# A helical minibinder for a Clostridiales ATPase domain

The starting design is an 85-residue minibinder that lays two helices against the histidine kinase/HSP90-like ATPase domain-containing protein of a Clostridiales bacterium. All structures and binding outcomes here are computed predictions, not measurements.

Target sequence: MKNRSEIRMPAGAGNILPLRLFFSGMATRAGLDVDDIEDVKAAVSEACVLLMAGAGGGELRITVESGDGLWAECAVEGYEEETFDADAAGMSRIILEALADEADFFDRDGKTERLSFKFRTRV

Starting binder sequence: SEEYRRILKSFKRELKPLLRKSRRLQRKLAEGGDGEDDEAEEELAKTLQEIEDLAGRMMKFEKRYREANGDDDDDDDDDDDLDDQ

Here is the predicted structure of the unmutated complex.
């Protein structure tokens, strides 16, 4: 049985900590071990940085599913383009790819506006 | 595409432990308070440098592989190939 949760919040750095806490709980529920839970929290931080790079406001839309590990899809909507830091975005993408077992990125005009990642259980 | 995934997986295998190590060192320093561990600060700086170097190589690898296998409309990329160093 899949457990699916959705959350929306303003796209802003002040919401990274709440999201990390939410994902920590979801990762615990998915049965991930302590090291993997910390990796999920780090991946969430990088995803937020990546999605908000060059975004002027907007809304984060998060979907999380648990069942065979943890899968998440994160998107930013309703933003305006502002400053874009290609080096910072590239670093966040690489870190997220390294942490997650799977990661996919969906770009528009050179900016990531949606991504997904998956953490499998180690059992 | 299969060779790309193998090389990328190799980068990930090296990078993930470094990311975990840096996180442990950052936590240790935040909890210790009284600068009791200059060795931990030095090790963190070294670890962060290794992360930056490895991630940079990975990023360059992904970009070059995508350009060699993709149909990017980059008709003026030949300028970079003239720099034979």
């Amino acid at each position: 049985m899949k457990n699916r949760s959705e959350i929306r919040m303003p796209a802003g750095a002040g919401n990274i900590l709440p999201l990390r806490l939410f994902f920590s709980g979801m990762a615990t529920r998915a049965g991930l071990d302590v090291d993997d839970i910390e990796d999920v929290k780090a991946a969430v931080s990088e995803a937020c940085v990546l999605l908000m790079a060059g975004a002027g406001g907007g809304e984060l839309r998060i979907t999380v599913e648990s069942g065979d590990g943890l899968w998440a899809e994160c998107a930013v909507e309703g933003y305006e383009e502002e400053t874009f830091d290609a080096d910072a975005a590239g670093m966040s993408r690489i870190i997220l790819e390294a942490l997650a077992d799977e990661a996919d990125f969906f770009d528009r005009d050179g900016k990531t506006e949606r991504l997904s990642f998956k953490f499998r259980t180690r059992v | 595409s299969e060779e790309y995934r193998r090389i990328l997986k190799s980068f990930k295998r090296e990078l993930k432990p470094l990311l975990r190590k840096s996180r442990r060192l950052q936590r240790k320093l935040a909890e210790g308070g009284d600068g009791e561990d200059d060795e931990a600060e030095e090790e963190l700086a070294k670890t962060l440098q290794e992360i930056e170097d490895l991630a940079g190589r990975m990023m360059k690898f992904e970009k070059r592989y995508r350009e060699a296998n993709g149909d990017d409309d980059d008709d003026d990329d030949d300028d970079d190939d003239l720099d034979d160093q």

On binder helix 1, K16, R20 and R23 face an acidic stretch of the target made of D35, D36, E38 and D39. Binder K12, L15 and L19 reach a neighboring, mostly nonpolar target helix at I95, E97, A98 and L99. From binder helix 2, A55, M58 and M59 cover target G90, M91 and I94, while binder E62 sits near the like charge of target E97.

Each trial makes its replacements in the binder, starting from the best design so far, and is judged against that design.

## The acidic stretch and the I94 patch

Trial 1, R23F+L29I+A30E, is predicted to impair binding. Binder R23 lies against target E38 and D39 and forms a salt bridge with D39, whereas the phenylalanine meets target A42 and L99. Binder positions 29 and 30 make no lasting contact in either form. Losing the charge pair may cost something, but the three replacements cannot be separated. The starting design stays.

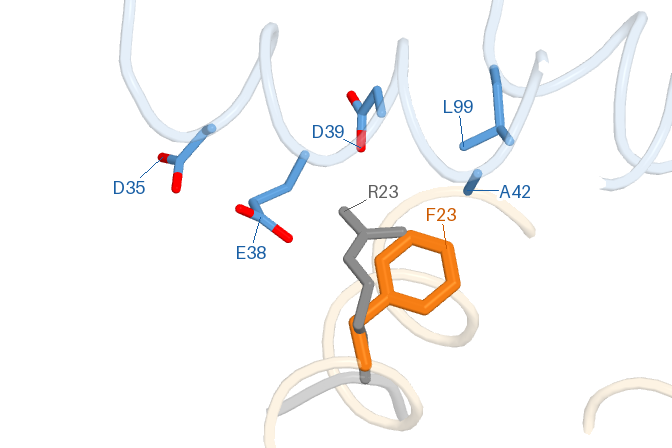
R23F beside target E38, D39, A42 and L99, with the old side chain gray, the new one orange and target residues blue. Each close-up shows one of several predicted models, with close polar atoms joined by dashes; a bond that most other predictions lack is treated as absent in the text.

In trial 2, K16D+M58D+E62Y is predicted to impair binding severely, and the binder has no reliable placement. Binder K16 normally pairs with target D39 and hydrogen-bonds to the backbone of target L99, so an aspartate would set acid against acid. M58D would also put a charge against the nonpolar target I94. Both are plausible liabilities.

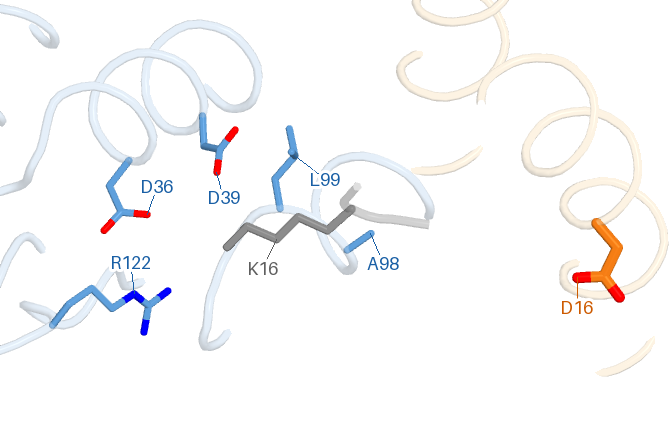
K16D overlaid on the earlier design's pose, near target D39, L99 and R122.

Trial 3 makes R20Y+M58R+E62H and is predicted to impair binding greatly. The resulting complex is too uncertain to read. Tyrosine cannot supply the salt bridges that binder R20 makes with target D36 and D39, and arginine at binder position 58 probably suits target I94 poorly. Any relief from removing the binder's acid near target E97 is not enough.

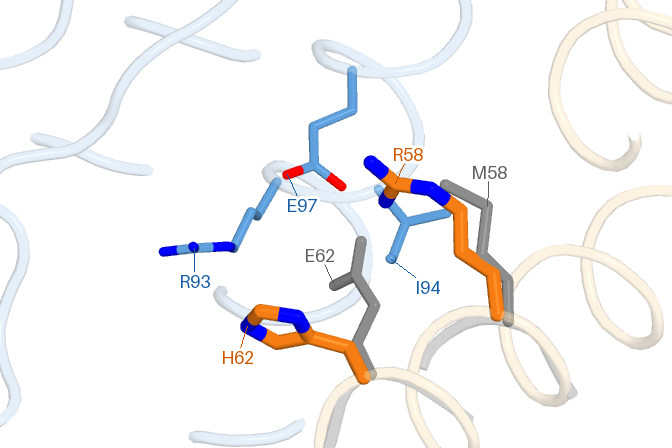
M58R and E62H overlaid on the earlier design's pose, with target R93, I94 and E97.

With E52F+M58F+M59Y, trial 4 is predicted to impair binding sharply, leaving no dependable pose. Binder E52 only grazes target M91, but the two methionines lie directly against target I94, with M59 also over target G90. Rigid aromatic rings may be too bulky for a space that flexible methionines can fit.

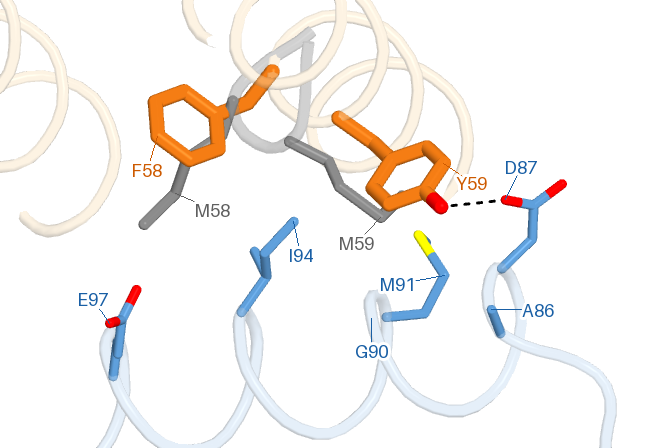
M59Y and M58F with target D87, G90, M91 and I94.

Trial 5, R27L+E52K+A55L, is predicted to impair binding heavily, and the placement is unresolved. Binder R27 and E52 only brush target E38 and M91, respectively, while binder A55 rests against target M91 and I94. The replacements alter peripheral charges and enlarge a contact residue at once, so the cause is unclear. The starting design remains the best design so far.

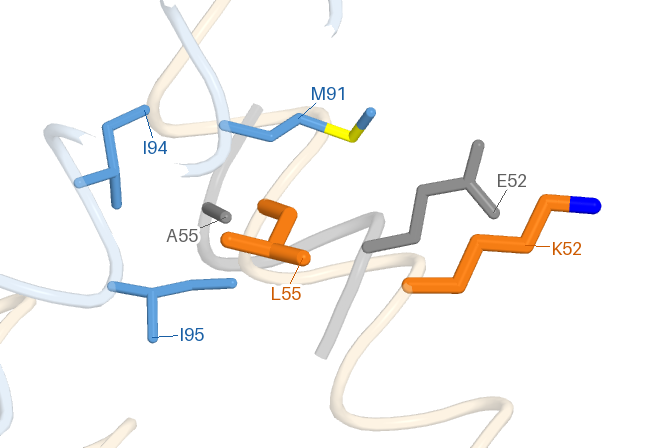
A55L and E52K near target M91, I94 and I95.

## Helix 1 along the E97–L99 edge

For trial 6, L19M+R23I+E62R, the prediction is severely impaired binding, without a trustworthy complex. Arginine at binder position 62 could in principle attract target E97. However, R23I removes a salt bridge to target D39, and L19M reshapes the binder's contact with target I95 and L99, which may outweigh any such attraction.

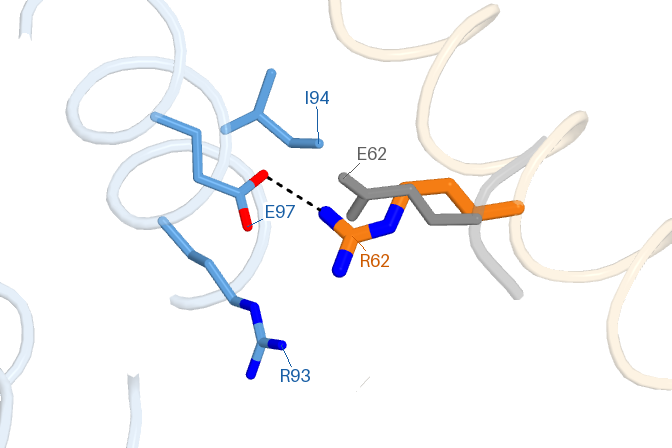
E62R beside target R93, I94 and E97.

Trial 7 combines K12R+R23Y+M59E and is predicted to impair binding strongly. Binder R12 stays against target E97 and A98, exchanging the lysine's hydrogen bond to the E97 backbone for a salt bridge. Binder Y23 touches only target A42, giving up E38 and D39, and binder E59 loses the methionine's hold on target G90 and I94. These losses probably outweigh the new charge pair.

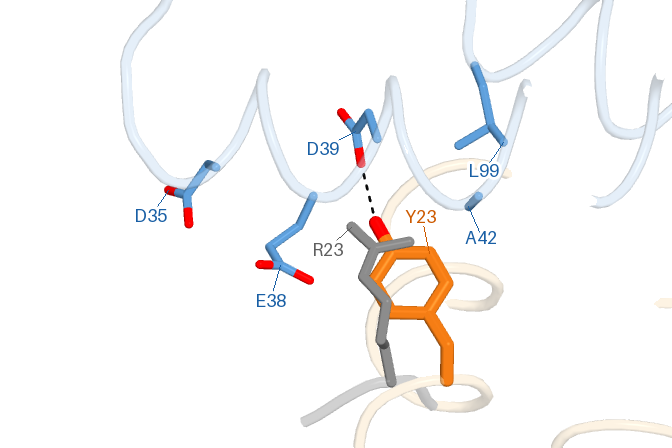
R23Y near target E38, D39, A42 and L99.

In trial 8, R5H+K12L is predicted to leave binding about the same. Binder position 5 stays off the interface. Leucine at binder position 12 keeps the contact with target E97 and A98 but cannot make the lysine's hydrogen bond, suggesting that this bond is dispensable. Neither replacement is kept.

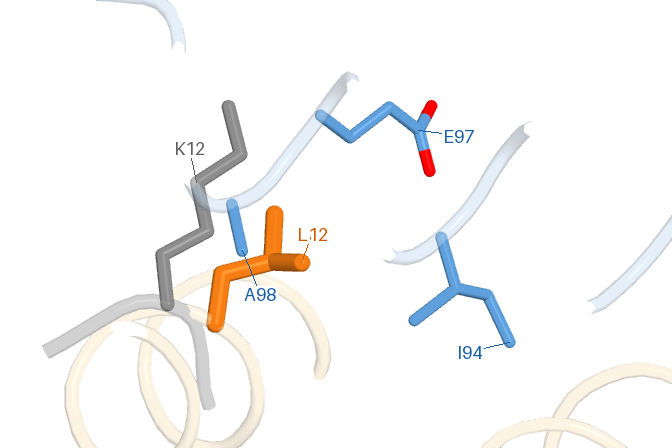
K12L with target I94, E97 and A98.

Trial 9, L19Q+E52L+E62I, is predicted to impair binding markedly, with no settled docking position. Binder L19 covers target I95 and L99, nonpolar side chains that offer a glutamine amide no hydrogen-bonding partner. That mismatch is a reasonable suspect, though both replacements on binder helix 2 may contribute.

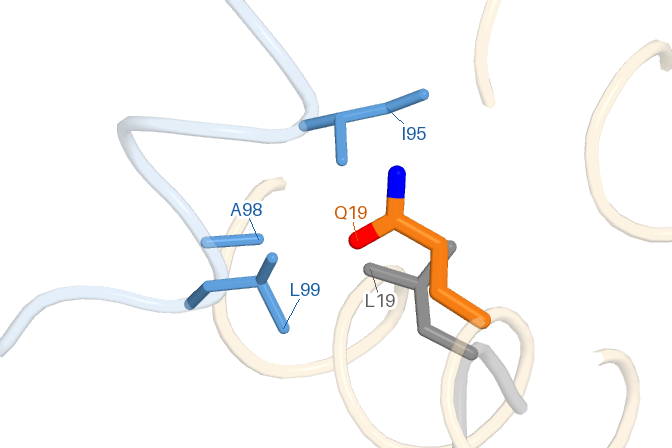
L19Q overlaid on the earlier design's pose, facing target I95, A98 and L99.

K12L+F61Y, in trial 10, is predicted to make little difference to binding. Binder L12 again lies against target E97 and A98, and binder position 61 has no lasting target contact. Binder K16 gains a contact with target L99, without evident benefit. The starting design still stands.

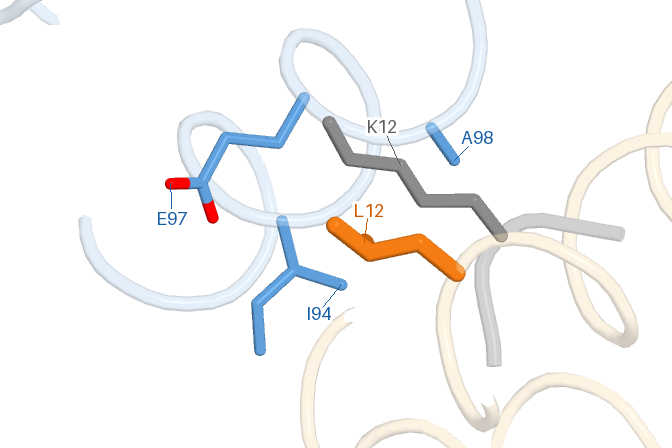
K12L beside target I94, E97 and A98.

## The binder helices and the M91–A98 surface

Trial 11 introduces P17A+G56K and is predicted to improve binding. Neither binder position makes steady contact with the target before or after, so contacts do not explain the gain. Proline interrupts a helix's backbone hydrogen bonds and glycine makes a helix more flexible, so alanine and lysine may steady the helices that carry the interface. The pair is carried forward in the new best design so far.

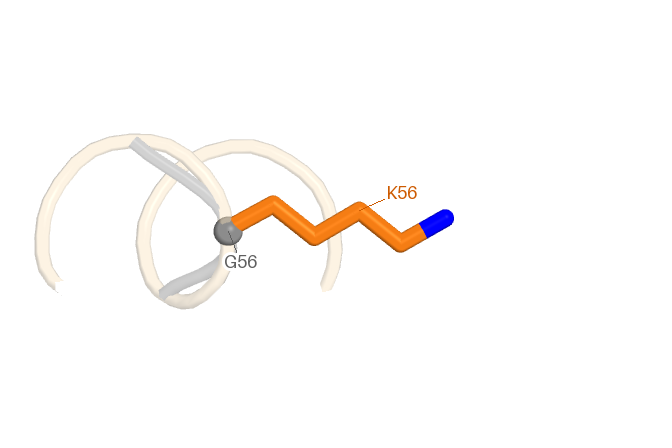
G56K, with no target residue close enough to be drawn.

Trial 12, K16M+R23L+R27P, is predicted to impair binding drastically, and no pose can be trusted. Binder K16 and R23 both form salt bridges with target D39, which methionine and leucine cannot do. R27P also puts a proline into binder helix 1. Lost charge pairing, a distorted helix or both could be responsible.

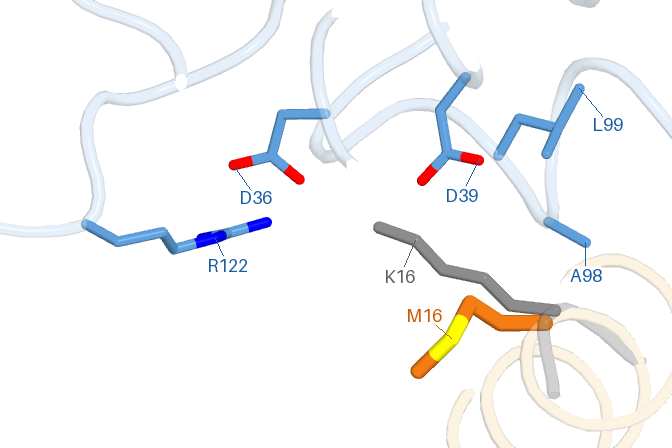
K16M overlaid on the earlier design's pose, near target D36, D39 and L99.

In trial 13, K12R+A55D+E62R is predicted to impair binding greatly, with the binder's position left uncertain. Binder A55 sits against target M91, where an aspartate would press a charge onto a nonpolar surface. The arginines at binder positions 12 and 62 could each favor target E97, but they do not rescue the combination.

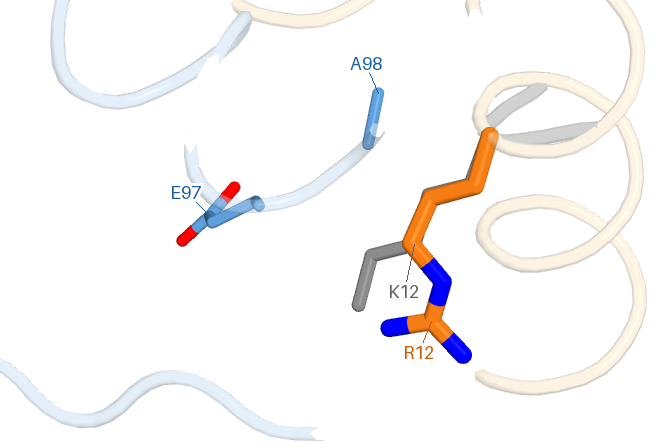
K12R overlaid on the earlier design's pose, with target E97 and A98.

Trial 14 makes L8K+K12L+A55L and is predicted to improve binding. Binder position 8, previously out of contact, now forms a salt bridge with target E97, while binder L12 maintains the contact with target E97 and A98. Where binder A55 now meets only target M91, the longer leucine reaches M91, I94 and I95. Nearby contacts shift too: target I95 passes from binder L19 to L15, and binder M59 trades target I94 for D87.

The added charge pair and fuller nonpolar coverage may both help. A55L also appears in trial 5, so its effect seems to depend on the surrounding sequence, or is masked there. All three replacements join the best design so far.

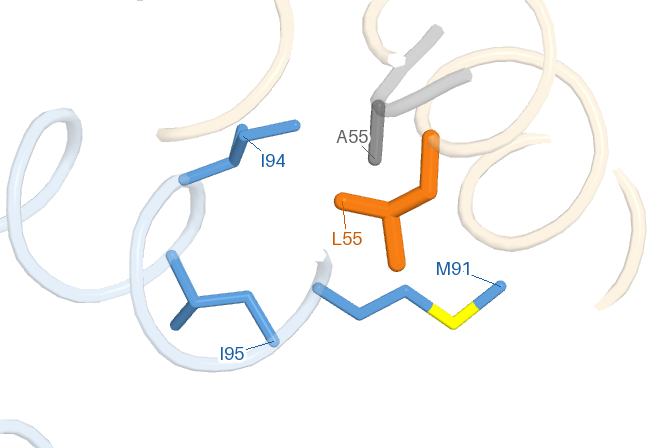
A55L against target M91, I94 and I95.

## Around target A42 and I94

Trial 15, R23F+K60R+D75G, is predicted to leave binding essentially unchanged. Binder F23 gives up the arginine's salt bridge with target D39 but spreads over target E38, D39, A42 and L99, and binder M59 regains target I94. Binder positions 60 and 75 make no lasting contact. Broader surface contact may roughly offset the lost charge pair, and the set is not kept.

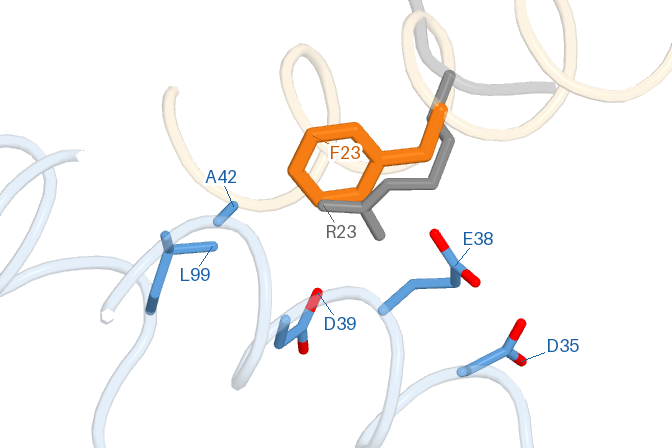
R23F with target E38, D39, A42 and L99.

With R23F+M58I+M59L, trial 16 is predicted to improve binding. Binder F23 again exchanges the salt bridge for contact across target E38, D39, A42 and L99. Binder I58 keeps the methionine's contact with target I94, and binder L59 adds I94 to its existing partners, target D87, G90 and M91.

R23F brings no net gain in trials 1 and 15, which hints that the branched side chains on helix 2 matter, although no replacement is isolated. This becomes the best design so far.

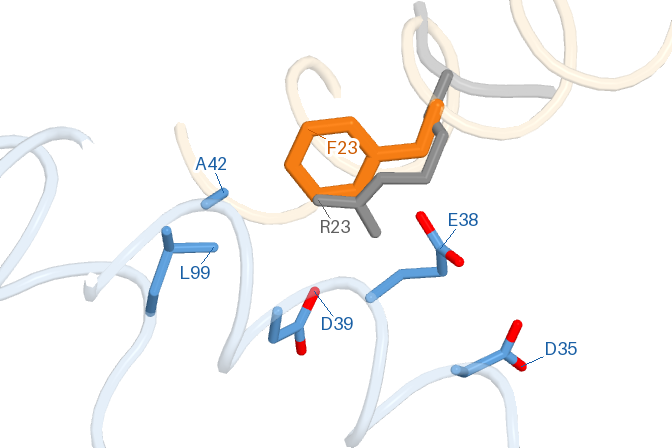
R23F beside target E38, D39, A42 and L99.

Trial 17, R5H+L29I+D78E, is predicted to have no appreciable effect on binding. Binder positions 5 and 29, on helix 1, and 78, in a loop, make no steady target contact in either form, which fits the result. The replacements are not carried forward.

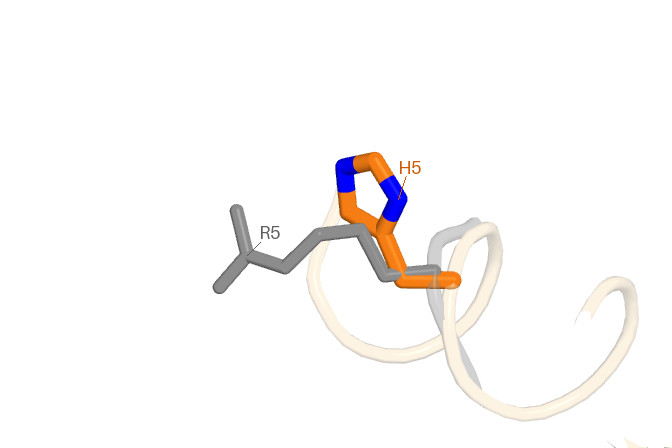
R5H, with no target residue near enough to be shown.

In trial 18, L12Y+L15Y+R27V is predicted to impair binding severely, yielding no credible pose. Binder L12 lies against target E97 and A98, and binder L15 against target I94, I95 and A98. Tyrosines may crowd this surface or bury their hydroxyls without partners. R27V also removes a positive charge that skirts target D35 and E38.

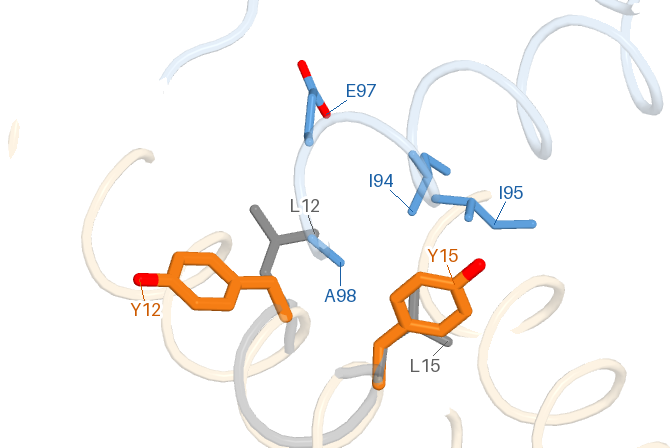
L15Y and L12Y overlaid on the earlier design's pose, with target I94, I95, E97 and A98.

## The whole interface

The best design overall comes from trial 16 and carries L8K+K12L+P17A+R23F+A55L+G56K+M58I+M59L. It is predicted to bind far better than the starting design, with a confidently modelled interface.

Final binder sequence: SEEYRRIKKSFLRELKALLRKSFRLQRKLAEGGDGEDDEAEEELAKTLQEIEDLLKRILKFEKRYREANGDDDDDDDDDDDLDDQ

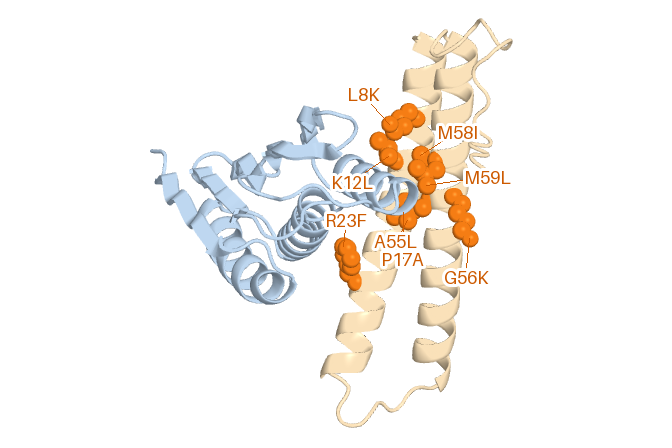
The final complex, with the target pale blue, the binder pale orange and side chains that differ from the start as orange spheres.

The predictions favor aliphatic side chains over the target's nonpolar helix face. Binder L55, I58 and L59 together cover target G90, M91, I94 and I95, while binder L12, L15 and L19 extend that cover to target A98 and L99. Phenylalanine at binder position 23 can reach target A42 and L99, though it appears in a gain only alongside M58I+M59L.

Around this core, the predictions favor positive charges facing target acids: binder K16 with target D39, binder R20 with target D35, D36 and D39, and binder K8 with target E97. They also favor helices freed of the proline and glycine at binder positions 17 and 56.

The predictions disfavor combinations that put charged or polar groups at binder positions 19, 55, 58 or 59, put aromatic rings at 15, 58 or 59, or remove the positive charge at 16 or 20. These warnings rest on grouped replacements, so individual blame is uncertain. Binder E62 remains near the like charge of target E97, yet every combination that replaces it is predicted to impair binding greatly, so that apparent repulsion is not by itself a reason to change it.